Side-chain substitutions in a nanobody against a bacterial monooxygenase

The target is an antibiotic biosynthesis monooxygenase from Actinobacillus delphinicola, possibly a single domain of the full protein. The binder is a nanobody of 124 residues.

Target sequence: MSIVLIATIRAKAEFRDEIKTACEQMVKPSLADRGCEAYRLHLNTKDANEFVFYEVWQDASAIEAHNQSAHFQKFLSEIDGKCESVEIKELALI

Starting nanobody: QVQLVESGGSLVQPGGSLRLSCAASGRTYIILLMGWFRQAPGKEREFVAAINWNSGSTNYADSAKGRFTLSRDNTKNTVYLQMNSLKPDDTAVYYCAASNSLSKRVREEDFAYWGQGTQVTVSS

Computed backbone of the complex, before any changes:
């Protein structure tokens, strides 16, 4: 069964455009990661500082490899200290 | 889910050292922050130290600074709390905790996953 993740990134207002760019740069490389079934970036229509990734992964090992990738590590360094909050939830279909 | 198992709690004399370990298992890919809290008898549980799981950045309570060091082992999903220069006031149950969120402040309510605790007793 595929694994569904929701990652919510709330940028500090002064870094919003930088965070947006960092988030946008994650999409194409992540879609190419082994086991990635979906990787979509969204903006909260009521909060311009809130970015949400919808991700679907074949299994846990695919997520683990993604988390070790160069593009993921670069992303972490680019957003460090620039967010109000970050959250990851795993979802199950019901 | 995420399971956390603490180990290393013991009786030590004042001035001694002790290393606590916390091993994470299960769906660990959601972990963003890991840390330690402690609770002495009759007191509220209090923050000790936390480490950003991915970056390795650490944050310490004032009571821990200079004496305690939090580190992680990337290969074992484990964090370590090295406690030096222990004092009787450090006597407590030490809890490992993990969070699937990061924010500007480390707050107990932001931690969703907790271990059962390990007892540290500092007494002559």
């Amino acid at each position: 069964m595929s694994i569904v993740l929701i990652a919510t990134i709330r940028a500090k207002a002064e870094f919003r455009d930088e965070i947006k760019t960092a988030c946008e740069q994650m999409v194409k490389p992540s879609l190419a990661d082994r086991g990635c079934e979906a990787y979509r970036l969204h903006l909260n229509t009521k909060d311009a500082n809130e970015f949400v990734f919808y991700e679907v992964w074949q299994d846990a090992s695919a997520i683990e490899a993604h988390n070790q990738s160069a593009h993921f590590q670069k992303f972490l360094s680019e957003i460090d200290g620039k967010c109000e909050s970050v959250e990851i939830k795993e979802l199950a279909l019901i | 889910q995420v399971q956390l198992v603490e180990s290393g709690g013991s009786l030590v004399q004042p001035g001694g050292s002790l290393r606590l370990s916390c091993a994470a298992s299960g769906r660990t890919y959601i972990i963003l922050l890991m840390g330690w809290f402690r609770q002495a008898p009759g007191k509220e549980r209090e923050f000790v130290a936390a480490i950003n799981w991915n970056s390795g950045s650490t944050n310490y309570a004032d009571s821990a600074k200079g004496r305690f060091t939090l580190s992680r082992d990337n290969t074992k999903n484990t964090v370590y709390l090295q406690m030096n220069s222990l004092k009787p006031d450090d006597t407590a149950v030490y809890y490992c905790a993990a969070s699937n969120s990061l924010s500007k402040r480390v707050r107990e309510e932001d931690f969703a996953y907790w271990g059962q605790g390990t007892q540290v007793t500092v007494s002559s």

The site centers on a target strand running from Glu84 to Glu90, in which glutamates are interspersed with the hydrophobic Val86 and Ile88. Nearby, the target presents Ile3 and Leu5 on another strand, Ala60, Ile63, Phe72, Leu76 and Ser77 on helices, and Lys12 and Asp80 on loops. The nanobody meets this surface with its three binding loops, CDR1, CDR2 and CDR3. Its residues are numbered sequentially, without an antibody numbering scheme.

Every structure and binding outcome described here is a computational prediction, with no measurement behind it. Each variant is built on and compared with the reference, the best design so far, and its substitutions are carried forward only if it replaces that reference.

The first variant changes asparagine 100 to arginine in CDR3, where the asparagine hydrogen-bonds to the backbone of target Ile88. Predicted affinity is lower, and the starting design remains the reference. Arg100 keeps the same bonding, including the link between the two backbones, so the contacts do not explain the drop. The long, charged side chain finds no new partner.

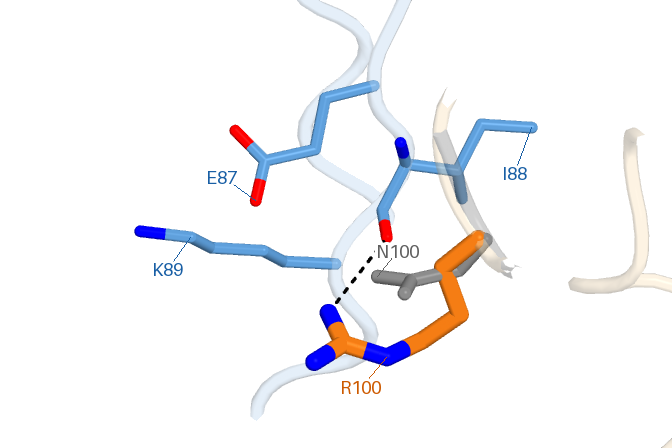
Asparagine 100 to arginine near target Glu87, Ile88 and Lys89, with the old side chain gray, the new one orange and target residues blue. Here and below, any dashes link polar atoms that lie close in one sampled model; the text counts only contacts that most of the models share.

Further along CDR3, the substitution is lysine 104 to arginine. The lysine lies against target Glu84 and forms a salt bridge with it. This variant has higher predicted affinity and becomes the reference. Arg104 keeps the salt bridge and also rests against target Lys12, despite their like charges. Its broad, flat guanidinium group probably offers enough extra packing and hydrogen bonding to outweigh that repulsion.

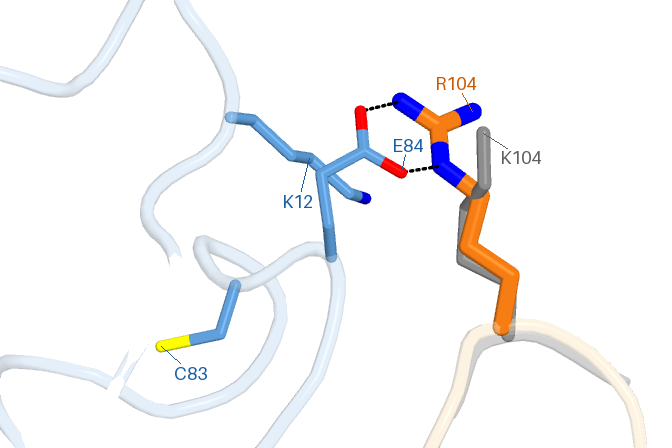
Lysine 104 to arginine, with target Lys12, Cys83 and Glu84.

In CDR2, asparagine 54 to glycine removes a side chain that rests on target Leu76. Predicted affinity is about the same, so the asparagine stays. Gly54 only grazes target Gln73 and Leu76, but the nanobody's Ser55 now touches target Asp80 and its Ser57 hydrogen-bonds to that aspartate. These neighbors may make up for the lost contact.

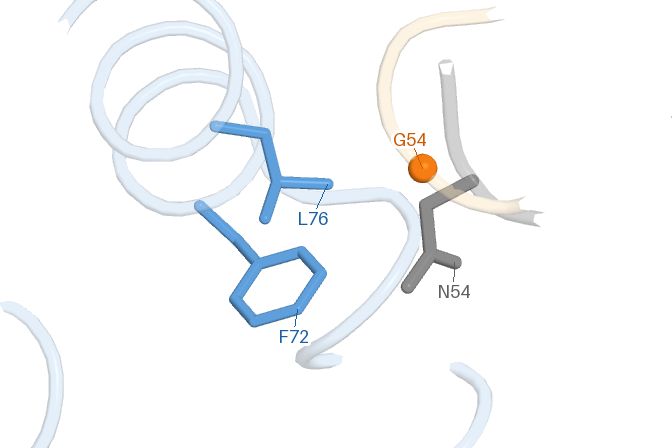
Asparagine 54 to glycine, beside target Phe72 and Leu76.

The next variant combines tyrosine 29 to tryptophan in CDR1 with serine 55 to arginine in CDR2. The tyrosine covers the hydrophobic patch of target Ile3, Leu5, Ala60 and Ile63, and both touches and hydrogen-bonds to Glu90. The serine has no lasting contact in the reference. Predicted affinity rises, and both substitutions enter the reference. Trp29 makes much the same contacts as the tyrosine, apart from Leu5 in this model. Arg55 lies along target Leu76 and Ser77 and reaches Asp80 to form a salt bridge. That added interaction is a plausible source of the gain, though this pair alone cannot assign the credit.

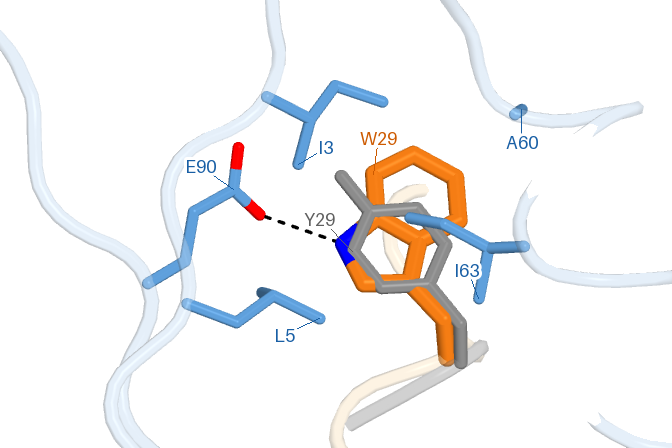
Tyrosine 29 to tryptophan, among target Ile3, Leu5, Ala60, Ile63 and Glu90.

Leucine 32 to glycine in CDR1 is paired with asparagine 54 to phenylalanine. The leucine sits across target Val86, Glu87 and Ile88, while the asparagine touches target Leu76. The result is a far lower predicted affinity, and the reference stands. The variant cannot be placed reliably on the target, so there are no new contacts to interpret. Glycine may leave a gap over the strand, the phenyl ring may crowd the helix, or both.

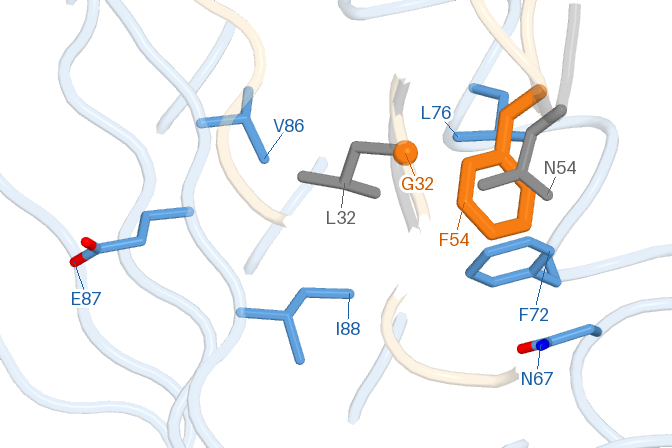
Asparagine 54 to phenylalanine and leucine 32 to glycine, overlaid on the earlier design's pose near target Phe72, Leu76, Val86 and Ile88.

Back in CDR3, a variant changes leucine 102 to valine and serine 103 to proline. Leu102 packs against target Val86 and shares a backbone hydrogen bond with it, whereas Ser103 just brushes target Glu84 and Ser85. Predicted affinity is lower, and neither substitution is kept. Val102 preserves the backbone bond but loses the packing, probably because it is too short. Pro103 has as little contact as the serine, though it could also constrain the loop.

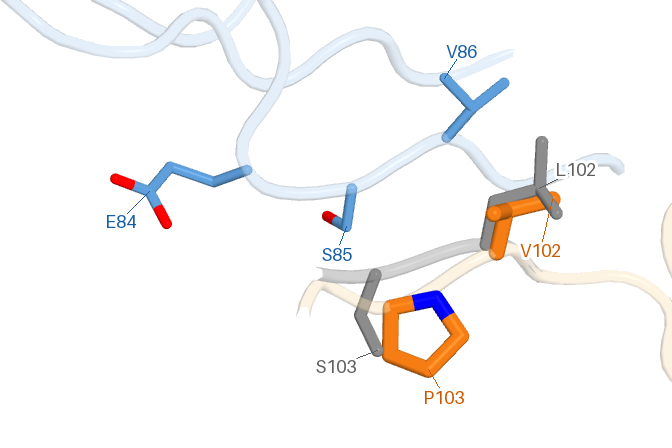
Leucine 102 to valine and serine 103 to proline, along target Glu84, Ser85 and Val86.

Asparagine 54 to phenylalanine is now combined with arginine 55 to glycine. In the reference, both residues touch target Leu76, and the arginine also meets Ser77 and pairs with Asp80. Predicted affinity falls steeply, leaving the reference unchanged. Phe54 contacts target Phe72 as well as Leu76, but Gly55 has no lasting contact, and the nanobody's Leu102 comes away from target Val86. The added hydrophobic contact does not appear to offset the missing salt bridge, and the ring may itself disturb the fit.

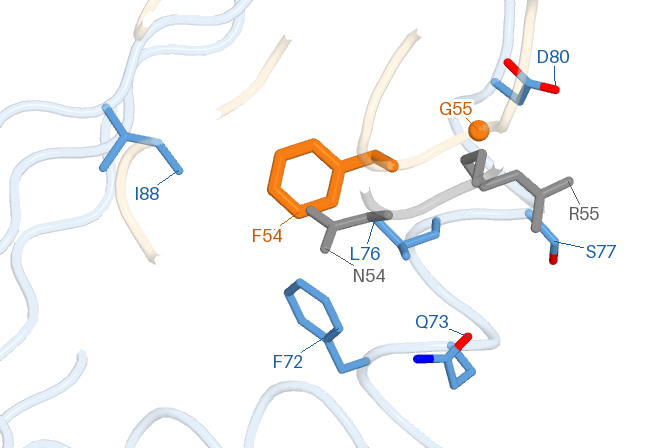
Asparagine 54 to phenylalanine and arginine 55 to glycine, facing target Phe72, Leu76, Ser77 and Asp80.

Another variant takes methionine 34 to valine in CDR1 and serine 101 to arginine in CDR3. The methionine makes no regular contact with the target, and the serine lies against target Glu87. With higher predicted affinity, this design takes over as the reference. Val34 also stays out of the interface, while Arg101 keeps the contact with Glu87 and adds a salt bridge. A positive charge suits this acidic strand, but an indirect effect of Val34 cannot be excluded.

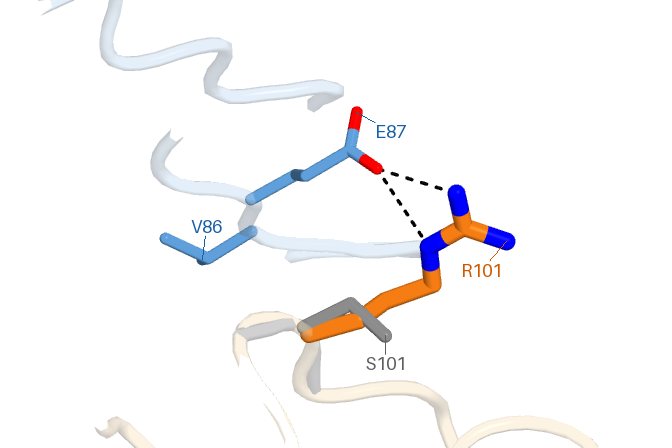
Serine 101 to arginine, with target Val86 and Glu87.

Leucine 32 to valine comes together with arginine 104 to lysine. The leucine spans target Val86 to Ile88. The arginine touches target Lys12 and holds Glu84 through a salt bridge and, in this reference, a backbone hydrogen bond. Predicted affinity drops, and the pair is set aside. Val32 reaches only Ile88, Lys104 keeps Glu84 but leaves Lys12, and the nanobody's Leu102 loses its packing on Val86. The earlier single substitution favors arginine at 104, and thinner coverage of the strand may add to the cost.

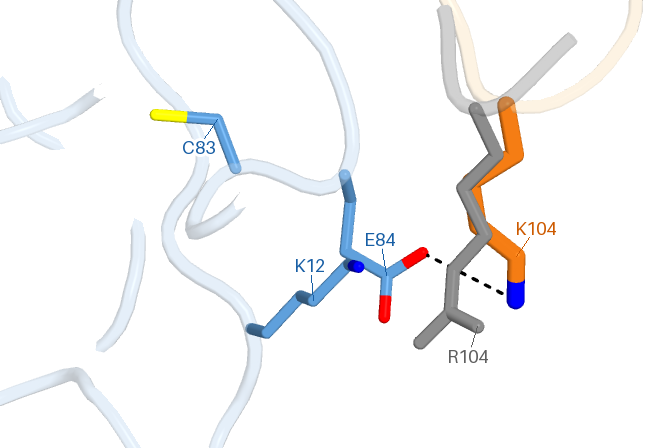
Arginine 104 to lysine, near target Lys12, Cys83 and Glu84.

The following variant changes leucine 32 to phenylalanine and arginine 55 to leucine. These residues sit, respectively, on target Val86, Glu87 and Ile88 and on target Leu76 and Ser77, with the arginine bridging to Asp80. Predicted affinity is much lower, so both original residues stay. Phe32 touches the same strand residues as before, and Leu55 touches Leu76, Ser77 and Asp80 without a salt bridge. Replacing a charged partner of the aspartate with a hydrocarbon is probably costly, and the rigid ring at 32 may fit less well than its contacts suggest.

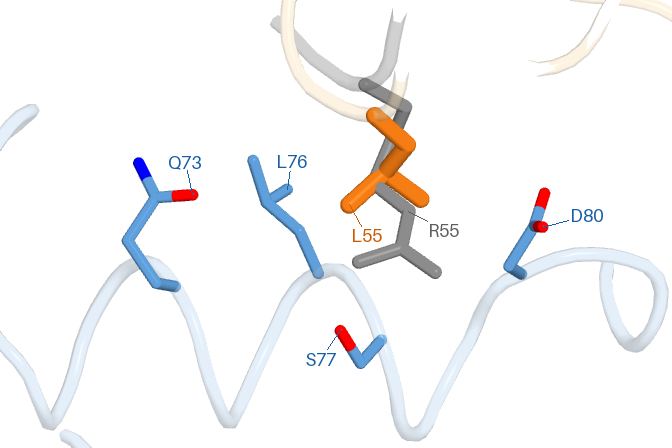
Arginine 55 to leucine, with target Gln73, Leu76, Ser77 and Asp80.

Tryptophan 29 to tyrosine is tested alone. In the current reference, the tryptophan contacts target Ile3, Leu5, Ala60, Ile63 and Glu90 and hydrogen-bonds to the glutamate. Predicted affinity hardly moves, and Trp29 is retained. Tyr29 reproduces all of these interactions, so either ring seems to serve. This suggests that the earlier gain from Trp29 and Arg55 together came mainly from the arginine.

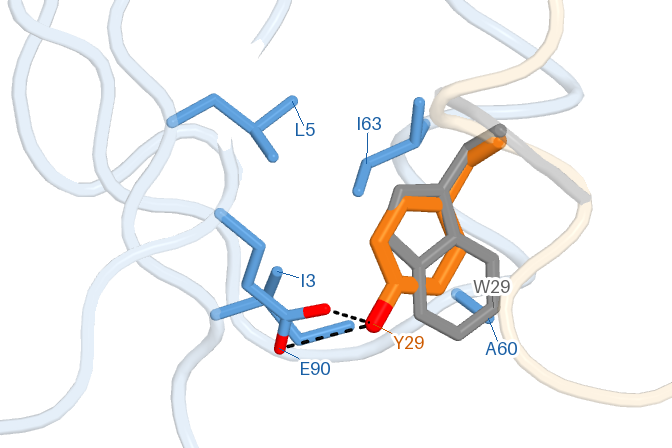
Tryptophan 29 to tyrosine, against target Ile3, Leu5, Ala60, Ile63 and Glu90.

Leucine 32 to methionine accompanies arginine 55 to glycine, again altering the residue over target Val86 to Ile88 and the partner of target Asp80. The variant shows lower predicted affinity and is not adopted. Met32 keeps Val86 and Ile88 but misses Glu87, Gly55 falls out of contact, and the nanobody's Leu102 no longer packs against Val86. The lost salt bridge is a likely contributor. The decline is milder than when Gly55 came with Phe54, which hints that the ring at 54 carried a cost of its own.

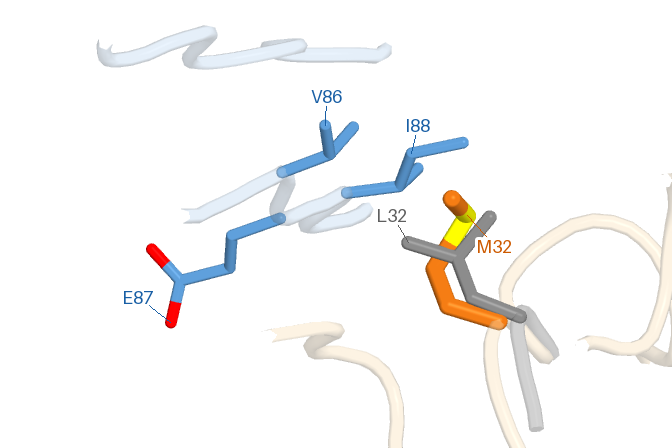
Leucine 32 to methionine, over target Val86, Glu87 and Ile88.

Asparagine 54 to glycine is next combined with arginine 101 to isoleucine. The asparagine touches target Leu76, and the arginine forms a salt bridge with target Glu87. There is little change in predicted affinity, and the reference holds. Gly54 only skims the helix, Ile101 lies against Glu87 without a charge pair, and the nanobody's Leu102 loses its packing on target Val86. The contacts do not explain why these losses cost so little. The salt bridge at 101 seems dispensable here, perhaps because a side chain larger than serine is enough.

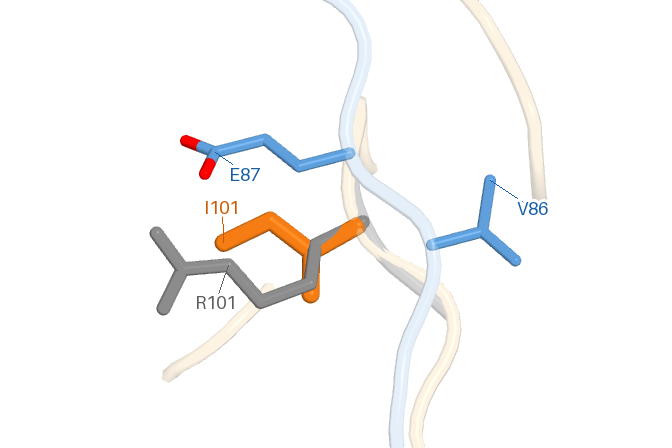
Arginine 101 to isoleucine, beside target Val86 and Glu87.

A further variant changes leucine 102 to glutamine and serine 103 to valine. The leucine meets target Val86 with both backbone and side chain, and the serine is in marginal contact with target Glu84 and Ser85. Predicted affinity is lower, and both substitutions are dropped. Gln102 keeps only the backbone hydrogen bond, while Val103 remains peripheral. A polar amide is probably a poor partner for Val86, although each replacement of Leu102 has come with a change at 103.

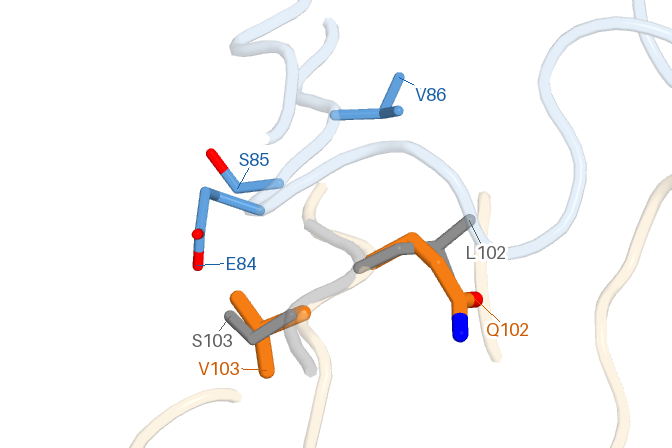
Leucine 102 to glutamine and serine 103 to valine, next to target Glu84, Ser85 and Val86.

Leucine 32 to valine is then paired with arginine 55 to proline. The leucine covers target Val86, Glu87 and Ile88, and the arginine runs past target Leu76 and Ser77 to Asp80. The reference is kept, as the variant's predicted affinity is lower. Val32 again touches only Ile88, and Pro55 touches only Asp80, with no charge to offer it. Both side chains appear too short to do the work of those they replace.

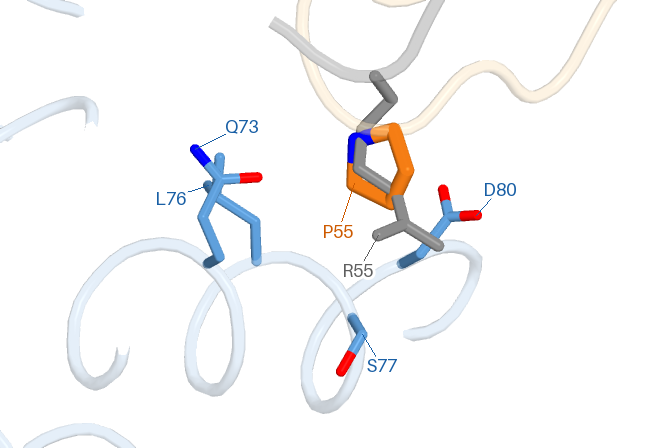
Arginine 55 to proline, near target Gln73, Leu76, Ser77 and Asp80.

The next substitutions are tryptophan 29 to isoleucine and serine 103 to histidine. The tryptophan covers the target's hydrophobic patch and bonds to Glu90, while the serine scarcely meets target Glu84 and Ser85. Predicted affinity declines, and the reference is unchanged. Ile29 contacts only target Ile3 and Ile63, and His103 stays peripheral. Elsewhere, the nanobody's Asn54 shifts from target Leu76 to Phe72, Arg55 gains packing on target Asp80, and Arg104 loses packing on target Glu84. Isoleucine probably covers too little of the patch, though the histidine may share responsibility.

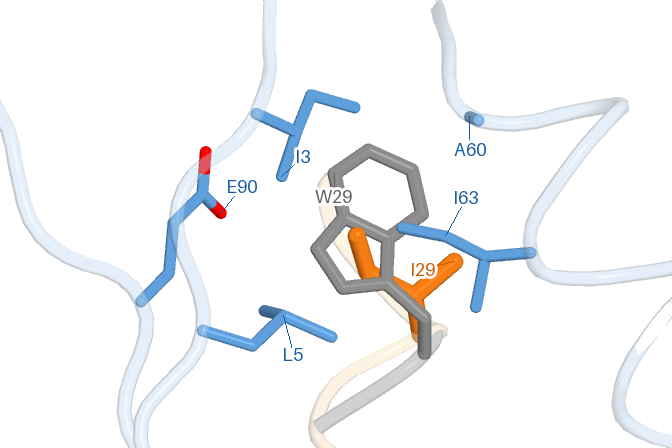
Tryptophan 29 to isoleucine, with target Ile3, Leu5, Ala60, Ile63 and Glu90.

Tryptophan 29 to phenylalanine is combined with arginine 105 to serine in CDR3. The tryptophan makes the patch contacts and Glu90 hydrogen bond just described, and the arginine has no consistent contact with the target. Predicted affinity is essentially unchanged, so neither is carried forward. Phe29 touches all the same target residues but cannot form the hydrogen bond, and Ser105 makes no lasting contact. Aromatic coverage therefore seems to matter more than the bond to Glu90.

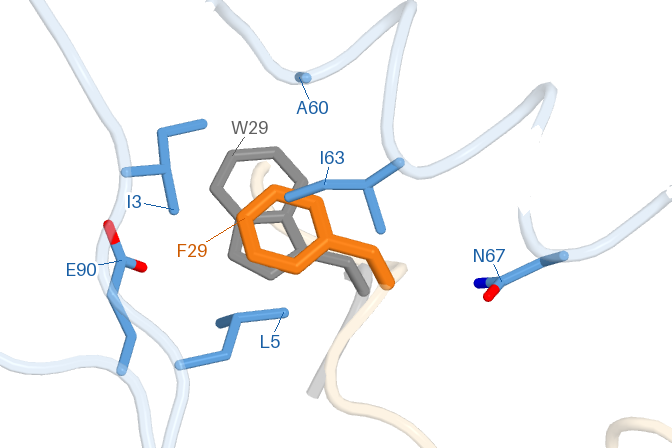
Tryptophan 29 to phenylalanine, among target Ile3, Leu5, Ala60, Ile63, Asn67 and Glu90.

Another pairing is leucine 32 to arginine with arginine 55 to tyrosine. The leucine lies on target Val86, Glu87 and Ile88, and the arginine contacts target Leu76, Ser77 and Asp80. Predicted affinity is far lower, and the reference remains. Arg32 touches only Ile88 and forms no salt bridge with Glu87, while Tyr55 keeps the arginine's neighbors but loses the charge pair. The variant probably suffers both from placing a charge on hydrophobic surface and from removing one beside Asp80.

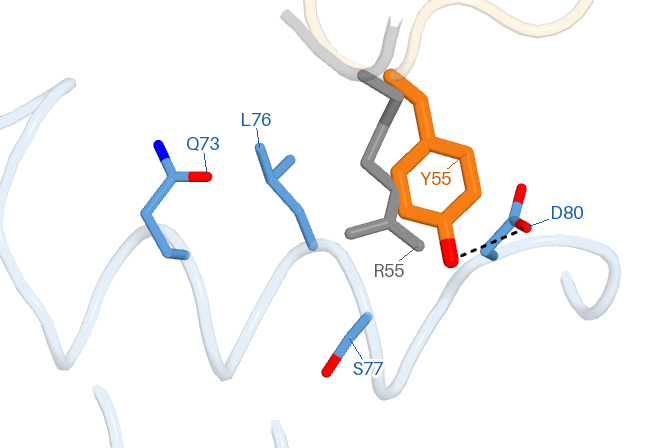
Arginine 55 to tyrosine, facing target Gln73, Leu76, Ser77 and Asp80.

The best design overall carries tyrosine 29 to tryptophan, methionine 34 to valine, serine 55 to arginine, serine 101 to arginine and lysine 104 to arginine. Its predicted affinity is far higher than that of the starting nanobody, and its interface is modelled with confidence.

Final nanobody: QVQLVESGGSLVQPGGSLRLSCAASGRTWIILLVGWFRQAPGKEREFVAAINWNRGSTNYADSAKGRFTLSRDNTKNTVYLQMNSLKPDDTAVYYCAASNRLSRRVREEDFAYWGQGTQVTVSS

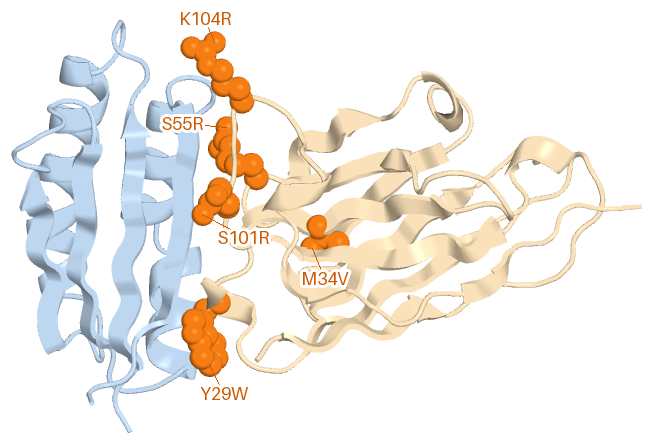
The whole final complex, with the target pale blue, the nanobody pale orange and the side chains that differ from the start as orange spheres.

The predictions favor a binder that covers this target's hydrophobic surfaces and meets the surrounding acidic residues with long, positive side chains. CDR3 runs along the target strand, with Asn100, Leu102 and Arg104 hydrogen-bonding to the backbone of target Ile88, Val86 and Glu84. Position 29 favors an aromatic ring over target Ile3, Leu5, Ala60 and Ile63, with tryptophan, tyrosine and phenylalanine faring similarly. Leucine is preferred at 32 and 102, over target Val86 and its neighbors, although its alternatives were only tested in pairs. The nanobody's Ile30 on target Ile88 and Arg27 on target Glu90 complete the interface and were never varied.

Among the charged positions, the predictions most clearly support arginine at 104 for target Glu84 and at 55 for target Asp80. Arginine at 101 suits target Glu87, though isoleucine is tolerated there alongside Gly54. They weigh against arginine at 32 or 100, phenylalanine at 54, an uncharged residue at 55, and shorter or non-aromatic replacements that leave the hydrophobic surfaces at 32, 102 and 29 less well covered.